# Side-chain swaps in a minibinder against an actinomycete kinase

The starting design is a 65-residue minibinder that lays a helix and a strand against a serine/threonine protein kinase from Actinomycetes, possibly a single domain of it. All structures and outcomes here come from computation, and none is a measurement.

Target sequence: MNFLKKALAVGCATAAALAVTPATGNAASSPIAACGGGSYHQIDSHKLGNVATVYLLYNGTTNCVVTWRTNPGNPIRLLAAIAKQKSSGSIGPYINDDDKYTTYAGPVKVDAPGTCIDWGGGVTLNGVWTVWYDGPSHCG

Starting binder: NEEERLNEEFMEVLQELVIQERKLAVKRGKKSRKELNFKSNLTIEELKQKIEDLKEATEEVKKLQ

Here is the predicted structure of the unmutated complex.
Amino acid sequence: MNFLKKALAVGCATAAALAVTPATGNAASSPIAACGGGSYHQIDSHKLGNVATVYLLYNGTTNCVVTWRTNPGNPIRLLAAIAKQKSSGSIGPYINDDDKYTTYAGPVKVDAPGTCIDWGGGVTLNGVWTVWYDGPSHCG
Amino acid sequence: NEEERLNEEFMEVLQELVIQERKLAVKRGKKSRKELNFKSNLTIEELKQKIEDLKEATEEVKKLQ
Repeated sequence: MNFLKKALAVGCATAAALAVTPATGNAASSPIAACGGGSYHQIDSHKLGNVATVYLLYNGTTNCVVTWRTNPGNPIRLLAAIAKQKSSGSIGPYINDDDKYTTYAGPVKVDAPGTCIDWGGGVTLNGVWTVWYDGPSHCG
Repeated sequence: NEEERLNEEFMEVLQELVIQERKLAVKRGKKSRKELNFKSNLTIEELKQKIEDLKEATEEVKKLQ
């Protein structure tokens, strides 16, 4: 925890990213950057009120979800979630990022060649934990 | 702690409900798109009750399959 406390003392809220993940945390400047940049491009989105947007990005191979706040600020609970459809037709386990963040949750990723995904996200919206999912979708 | 564990369980049972509703929608030739809203700041007892409610909803959806 010492790195996290020192980063917070420097006054960067994004350094709080990450007592639990010692990486730099939520340093990305955009959903594309958060997914790794390169050939990622947005293929869908869903607004959670005026507080956050769930972005679905794709690079030709990998589906990536990021839930990005409209106005970054004090940490609030955010969710980014994705799952792929198995060959049996059932949905595989969700991969989640569910924590308090200043700017965004994610990336969470699956490779789903020739199959569909479920994707979604969540945010605390006016005192209500609001969670949204979509699927089956983006089958390819 | 117990609250953290219950929040994890809540998300697990919620996602299982979503999975089962998706299976039913696919069998009926429909898309499944769902927004779910929950009061934040639930007490431990309210959170336990909500978890049980979601489990019951999941079992009802399974009966339709």

The binder's strand pairs with a target strand: binder S32, K34, L36 and F38 make backbone hydrogen bonds to target G135, Y133, V131 and W129, respectively. Binder S40, in the following loop, extends this ladder to target G127. Alongside, the binder's first helix sets M11 against target W129, Q15 and V18 against Y133, and R22 in a salt bridge with D118.

Each variant is compared with the parent sequence, meaning the best design so far.

## S32Y

Binder S32 opens the strand, bonded through its backbone to target G135. The S32Y change is predicted to hurt binding. The variant cannot be placed reliably on the target, so no contacts explain the loss. Serine stays.

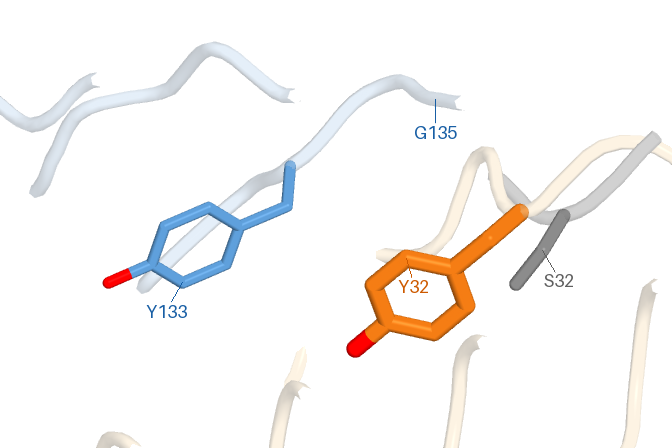
S32Y near target Y133 and G135, with the old side chain gray, the new one orange and target residues blue. These views use one predicted model apiece and draw its polar contacts as dashes; the text goes by what most predictions agree on, which may be fewer bonds.

## S32L

Leucine puts an aliphatic group on the same binder residue, opposite target G135. Compared with the parent sequence, S32L produces looser predicted binding. The pose is again uncertain, leaving the cause open.

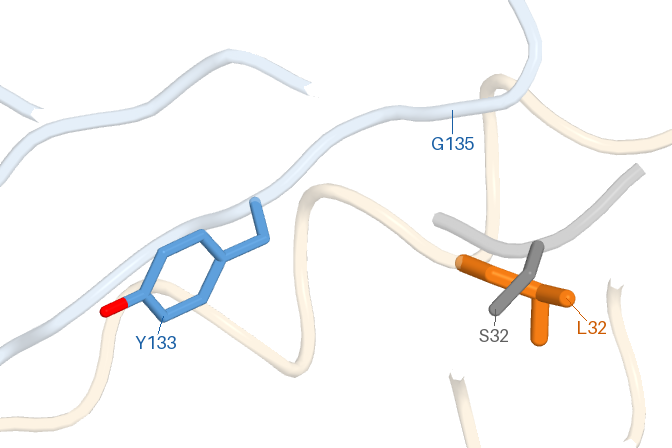
S32L laid onto the parent's pose, near target Y133 and G135.

## S32T

Threonine keeps the serine's hydroxyl and adds a methyl group beside target G135. In silico, the S32T variant's affinity is on par with the parent sequence. T32 only grazes target D134 and G135, without the backbone bond. Its likeness to serine may make it tolerable, but it is not adopted.

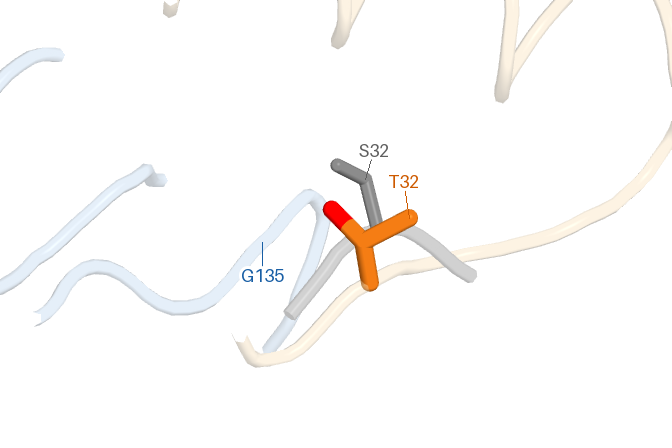
S32T beside target G135.

## F38L

Binder F38 meets target W129 through both a backbone bond and packing. The F38L change hurts modelled binding and is dropped. No dependable pose emerges, though one plausible inference is that leucine cannot replace a flat aromatic ring against tryptophan.

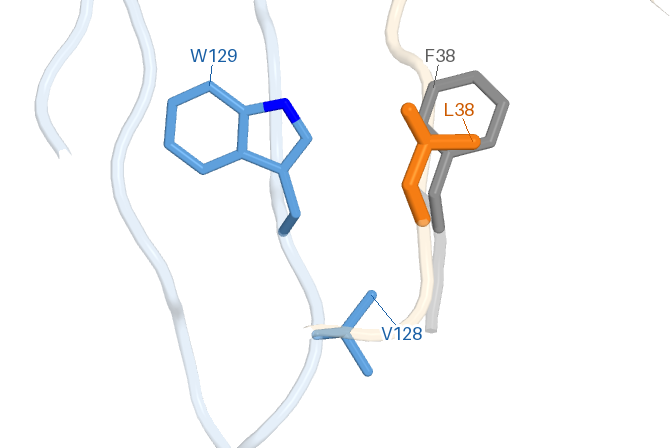
F38L beside target V128 and W129.

## L36F

Binder L36 sits mid-strand, its backbone bonded to target V131. Compared with the parent sequence, L36F produces much tighter predicted binding. F36 keeps that bond and also rests against target Y133, while binder K31 gains a salt bridge to target D134. The larger ring probably reaches aromatic surface that leucine cannot. L36F is carried forward.

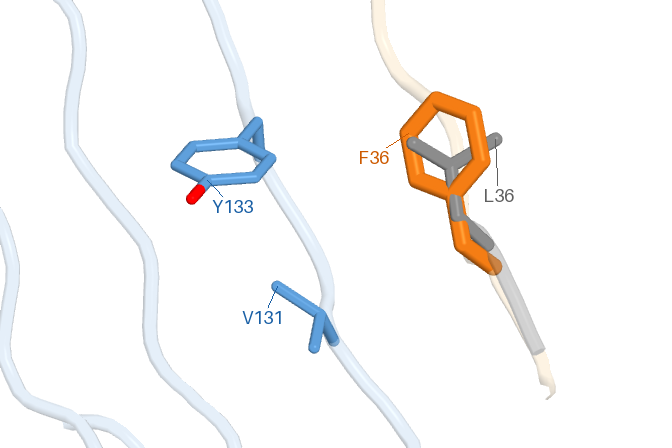
L36F with target V131 and Y133.

## N37G

On the binder's strand, N37 lies against target V128 and hydrogen-bonds to T130. In silico, the N37G variant's affinity falls far below that of the parent sequence. Glycine merely brushes target V128, W129 and T130. Removing the side chain likely costs both its contacts and some strand rigidity, and asparagine stays.

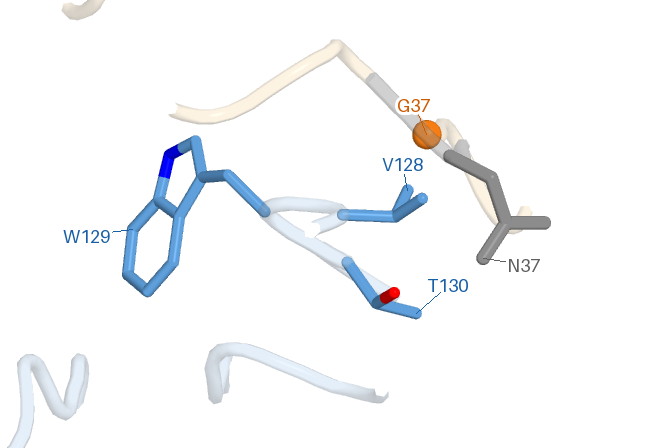
N37G opposite target V128, W129 and T130.

## F10L

F10, in the binder's first helix, has only glancing contact with target W129. The F10L change is predicted to hurt binding and is set aside. L10 makes no lasting contact with the target, although binder M11 picks up target V131. The phenylalanine may support the binder's fold or the interface rim, but the contacts do not settle this.

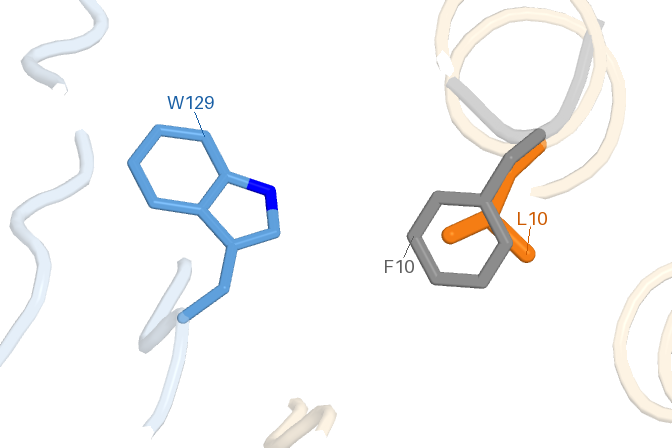
F10L near target W129.

## R33Y

In the parent sequence, binder strand residue R33 leans on target W132 and forms a salt bridge with D134. R33Y produces much looser computed binding. Tyrosine touches D134 but loses the W132 contact and has no charge to pair with the aspartate. Arginine, which is retained, probably suits this site by offering both a long packing surface and a positive tip.

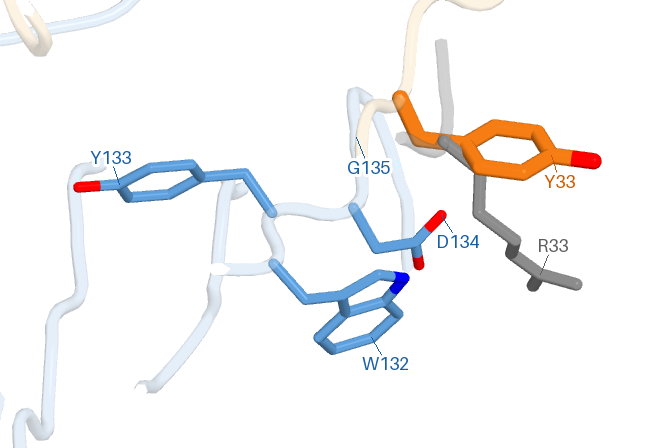
R33Y with target W132, Y133, D134 and G135.

## S40L

Binder S40 nestles against the target's loop at G127, hydrogen-bonding to its backbone through both main chain and side chain. In silico, the S40L variant's affinity declines sharply relative to the parent sequence.

L40 has no stable hold on the target, and the helix contacts shift too. Binder F10 gains target R77 and W129, binder M11 trades W129 for N96, and binder Q15 loses its hydrogen bonds to N96 and Y133. A small hydroxyl side chain seems to help seat the whole binder, and serine stays.

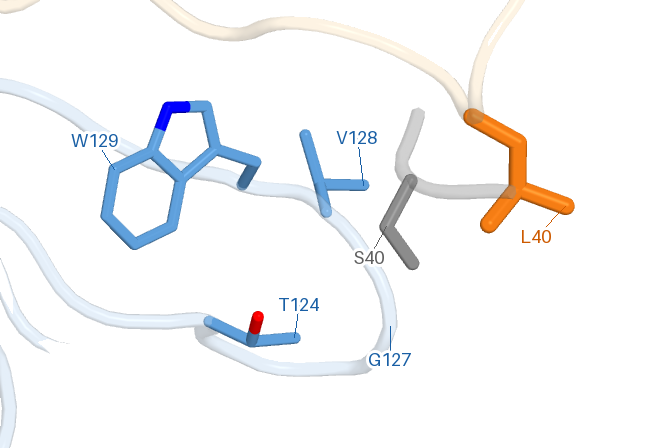
S40L near target T124, G127, V128 and W129.

## N37H

Histidine offers a polar ring where binder N37 meets target V128 and T130. The N37H change is neutral for predicted binding. H37 loses the V128 contact but hydrogen-bonds to T130 and lies against it, while binder E35 gains a hydrogen bond to target H46 and contact with W132. Taken with glycine, this suggests that a polar side chain reaching T130 is what counts. The parent keeps N37.

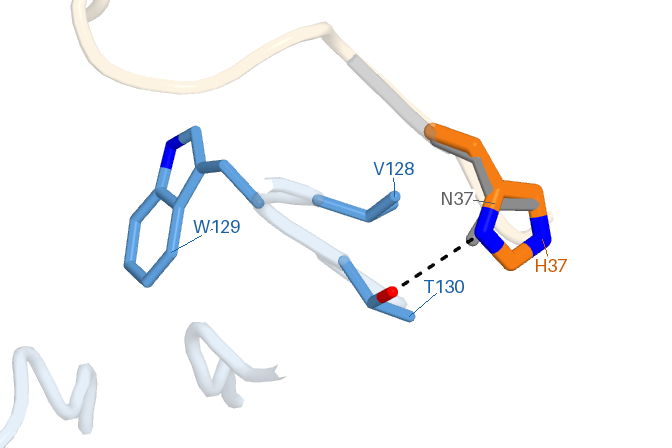
N37H opposite target V128, W129 and T130.

## S40H

This swap puts a larger polar residue where binder S40 bonds to target G127. Compared with the parent sequence, S40H produces far looser modelled binding and is discarded. Histidine only skims G127, binder V26 loses target P136, and binder K31 loses its salt bridge to D134. Since leucine also fares badly, the site probably needs serine's small size and bonding geometry, beyond polarity alone.

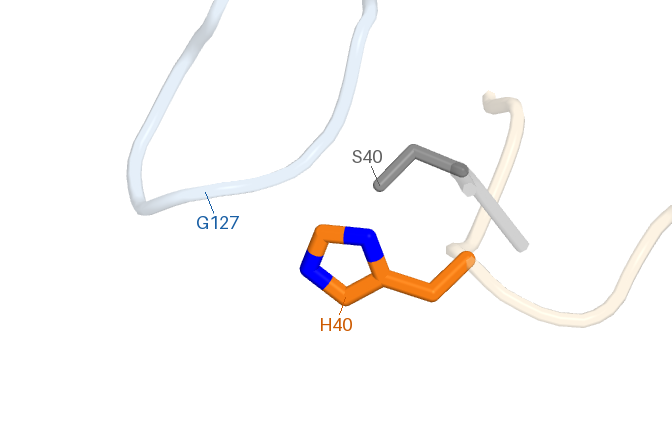
S40H near target G127, with the old binder laid onto the new pose.

## S32W

Tryptophan brings the largest side chain to binder position 32, the backbone partner of target G135. In silico, the S32W variant's affinity drops steeply relative to the parent sequence. The indole may be hard to accommodate, but without a trustworthy pose that is a guess. The swap is not kept.

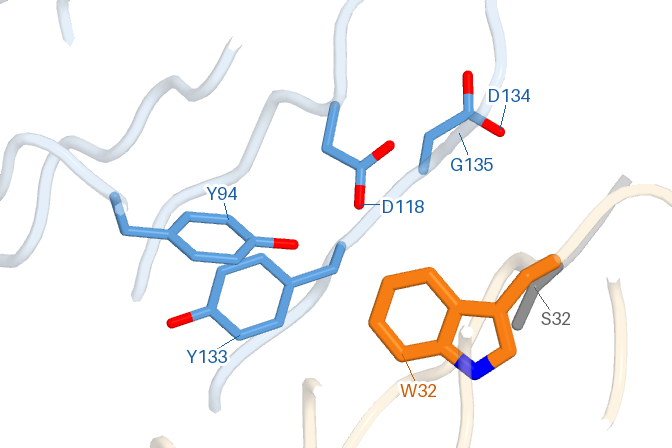
S32W with target Y94, D118, Y133, D134 and G135.

## V18L

Binder V18 faces target Y133 from the first helix. The V18L change is expected to hurt binding. Leucine reaches target Y94 as well as Y133, but binder L14 loses target V131 and binder R22 loses target I91. The longer side chain may nudge the helix away from its other partners, and valine stays.

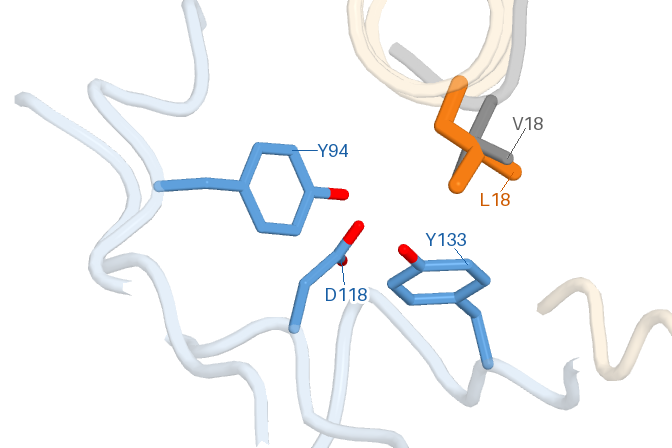
V18L among target Y94, D118 and Y133.

## K34I

Binder K34 pairs with target Y133 through the strand backbone. Compared with the parent sequence, K34I produces equivalent predicted binding. Isoleucine preserves the bond, although binder R22 loses target P136 and binder K31 loses its salt bridge to D134. This position appears to contribute mainly its backbone. Lysine is retained.

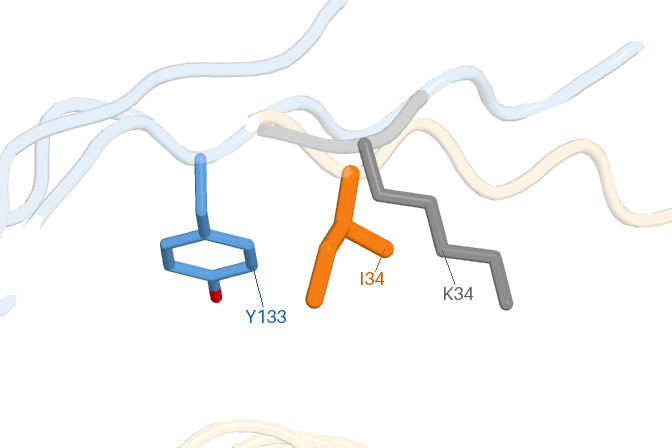
K34I beside target Y133.

## K50L

K50 lies in the binder's second helix and has no regular contact with the target. In silico, the K50L variant's affinity improves over the parent sequence. L50 also stays off the target, but binder F10 now settles against target W129. The effect is presumably indirect, perhaps through better packing within the binder. K50L joins L36F in the parent sequence.

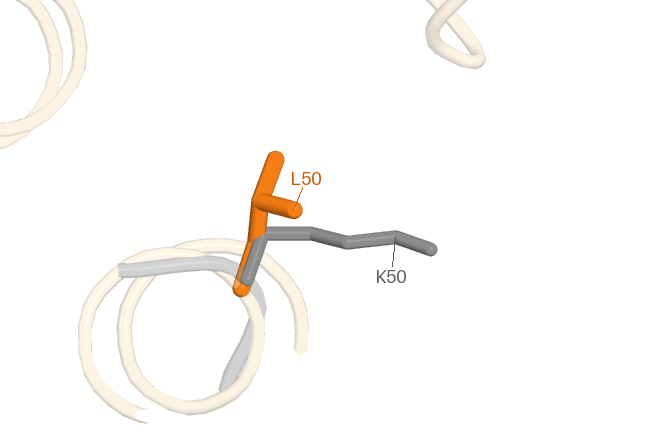
K50L, with no target residue close enough to be drawn.

## K31V

Binder K31, in the loop before the strand, hydrogen-bonds to the backbone of target P136 in the current parent. The K31V change is neutral for computed binding. Valine rests against P136 instead, so a nonpolar contact may offset the lost polar one. Lysine stays.

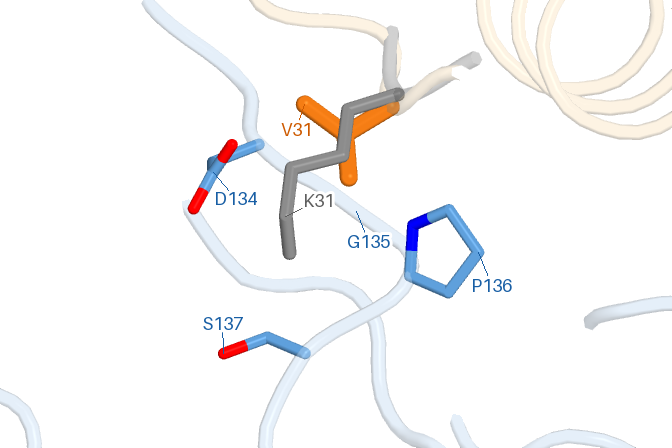
K31V near target D134, G135, P136 and S137.

## F36L

Binder F36 bonds to the backbone of target V131 and contacts Y133; this swap restores the starting leucine. Compared with the parent sequence, F36L produces much looser predicted binding. Leucine keeps the backbone bond and touches V131 but gives up Y133. The swap in both directions thus points to the value of the aromatic contact, and F36 remains.

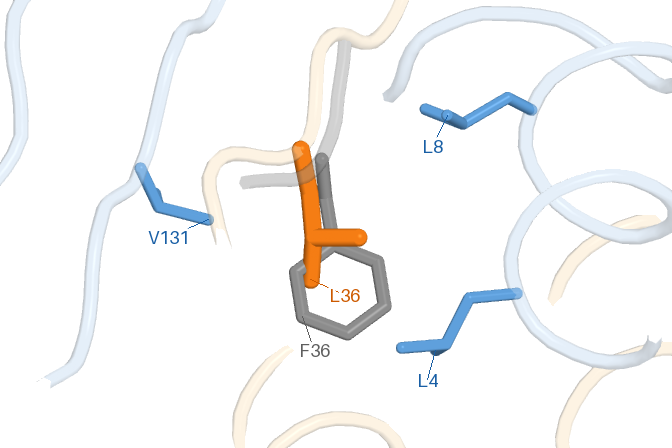
F36L with target L4, L8 and V131, the old binder laid onto the new pose.

## S32Y with L36F and K50L

Tyrosine again replaces binder S32, opposite target G135, now in a parent carrying F36 and L50. In silico, this variant's affinity improves over the parent sequence, and the swap is kept. Y32 holds the backbone bond to G135 and adds no contact of its own. Binder R22 gains a hydrogen bond to the backbone of target G89, while binder I19 loses target Y94.

The same swap lowers predicted binding in the starting design, so its effect depends on context. A better anchored binder may accommodate the ring, though the contacts do not fully explain the gain.

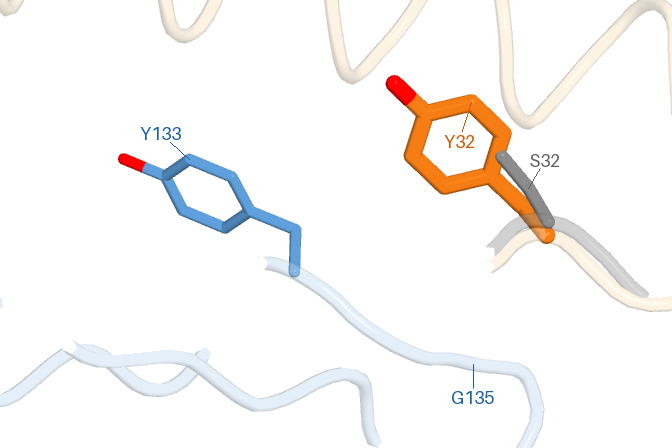
S32Y near target Y133 and G135.

## The resulting design and what the target wants

The best design overall carries S32Y, L36F and K50L. It has a confidently modelled interface and is predicted to bind far better than the start.

Final binder: NEEERLNEEFMEVLQELVIQERKLAVKRGKKYRKEFNFKSNLTIEELKQLIEDLKEATEEVKKLQ

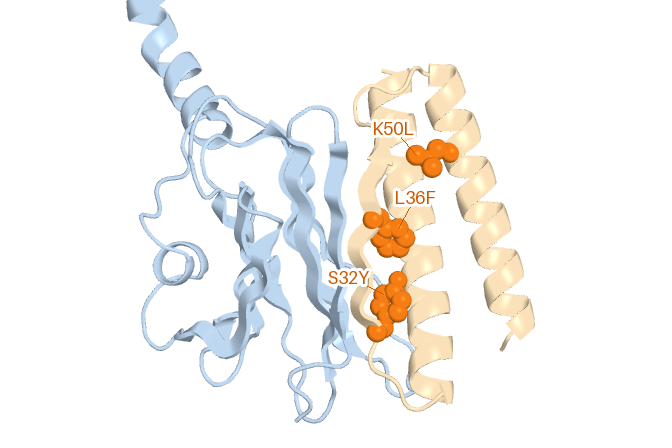
The whole final complex, with the target pale blue, the binder pale orange and the side chains changed by S32Y, L36F and K50L as orange spheres.

The predictions favor a binder strand and adjoining loop paired along target G127 to G135. They prefer phenylalanine to leucine at binder positions 36 and 38, against target Y133 and W129. They also favor arginine at 33 for target W132 and D134, asparagine or histidine at 37 to hydrogen-bond with target T130, and a small serine at 40 against target G127.

In the binder's helices, the predictions favor aromatic F10, compact V18 and, away from the interface, leucine at 50. Binder Q15 and R22 supply polar contacts, though no swap tests them. Binder positions 31 and 34 each tolerate a branched nonpolar residue.

The swaps predicted to cost most are leucine at 36, glycine at 37, tyrosine at 33, leucine or histidine at 40, and tryptophan at 32. Position 32 needs judging in context: in the starting design threonine is tolerated while leucine and tyrosine are disfavored, yet tyrosine is favored once F36 and L50 are both present.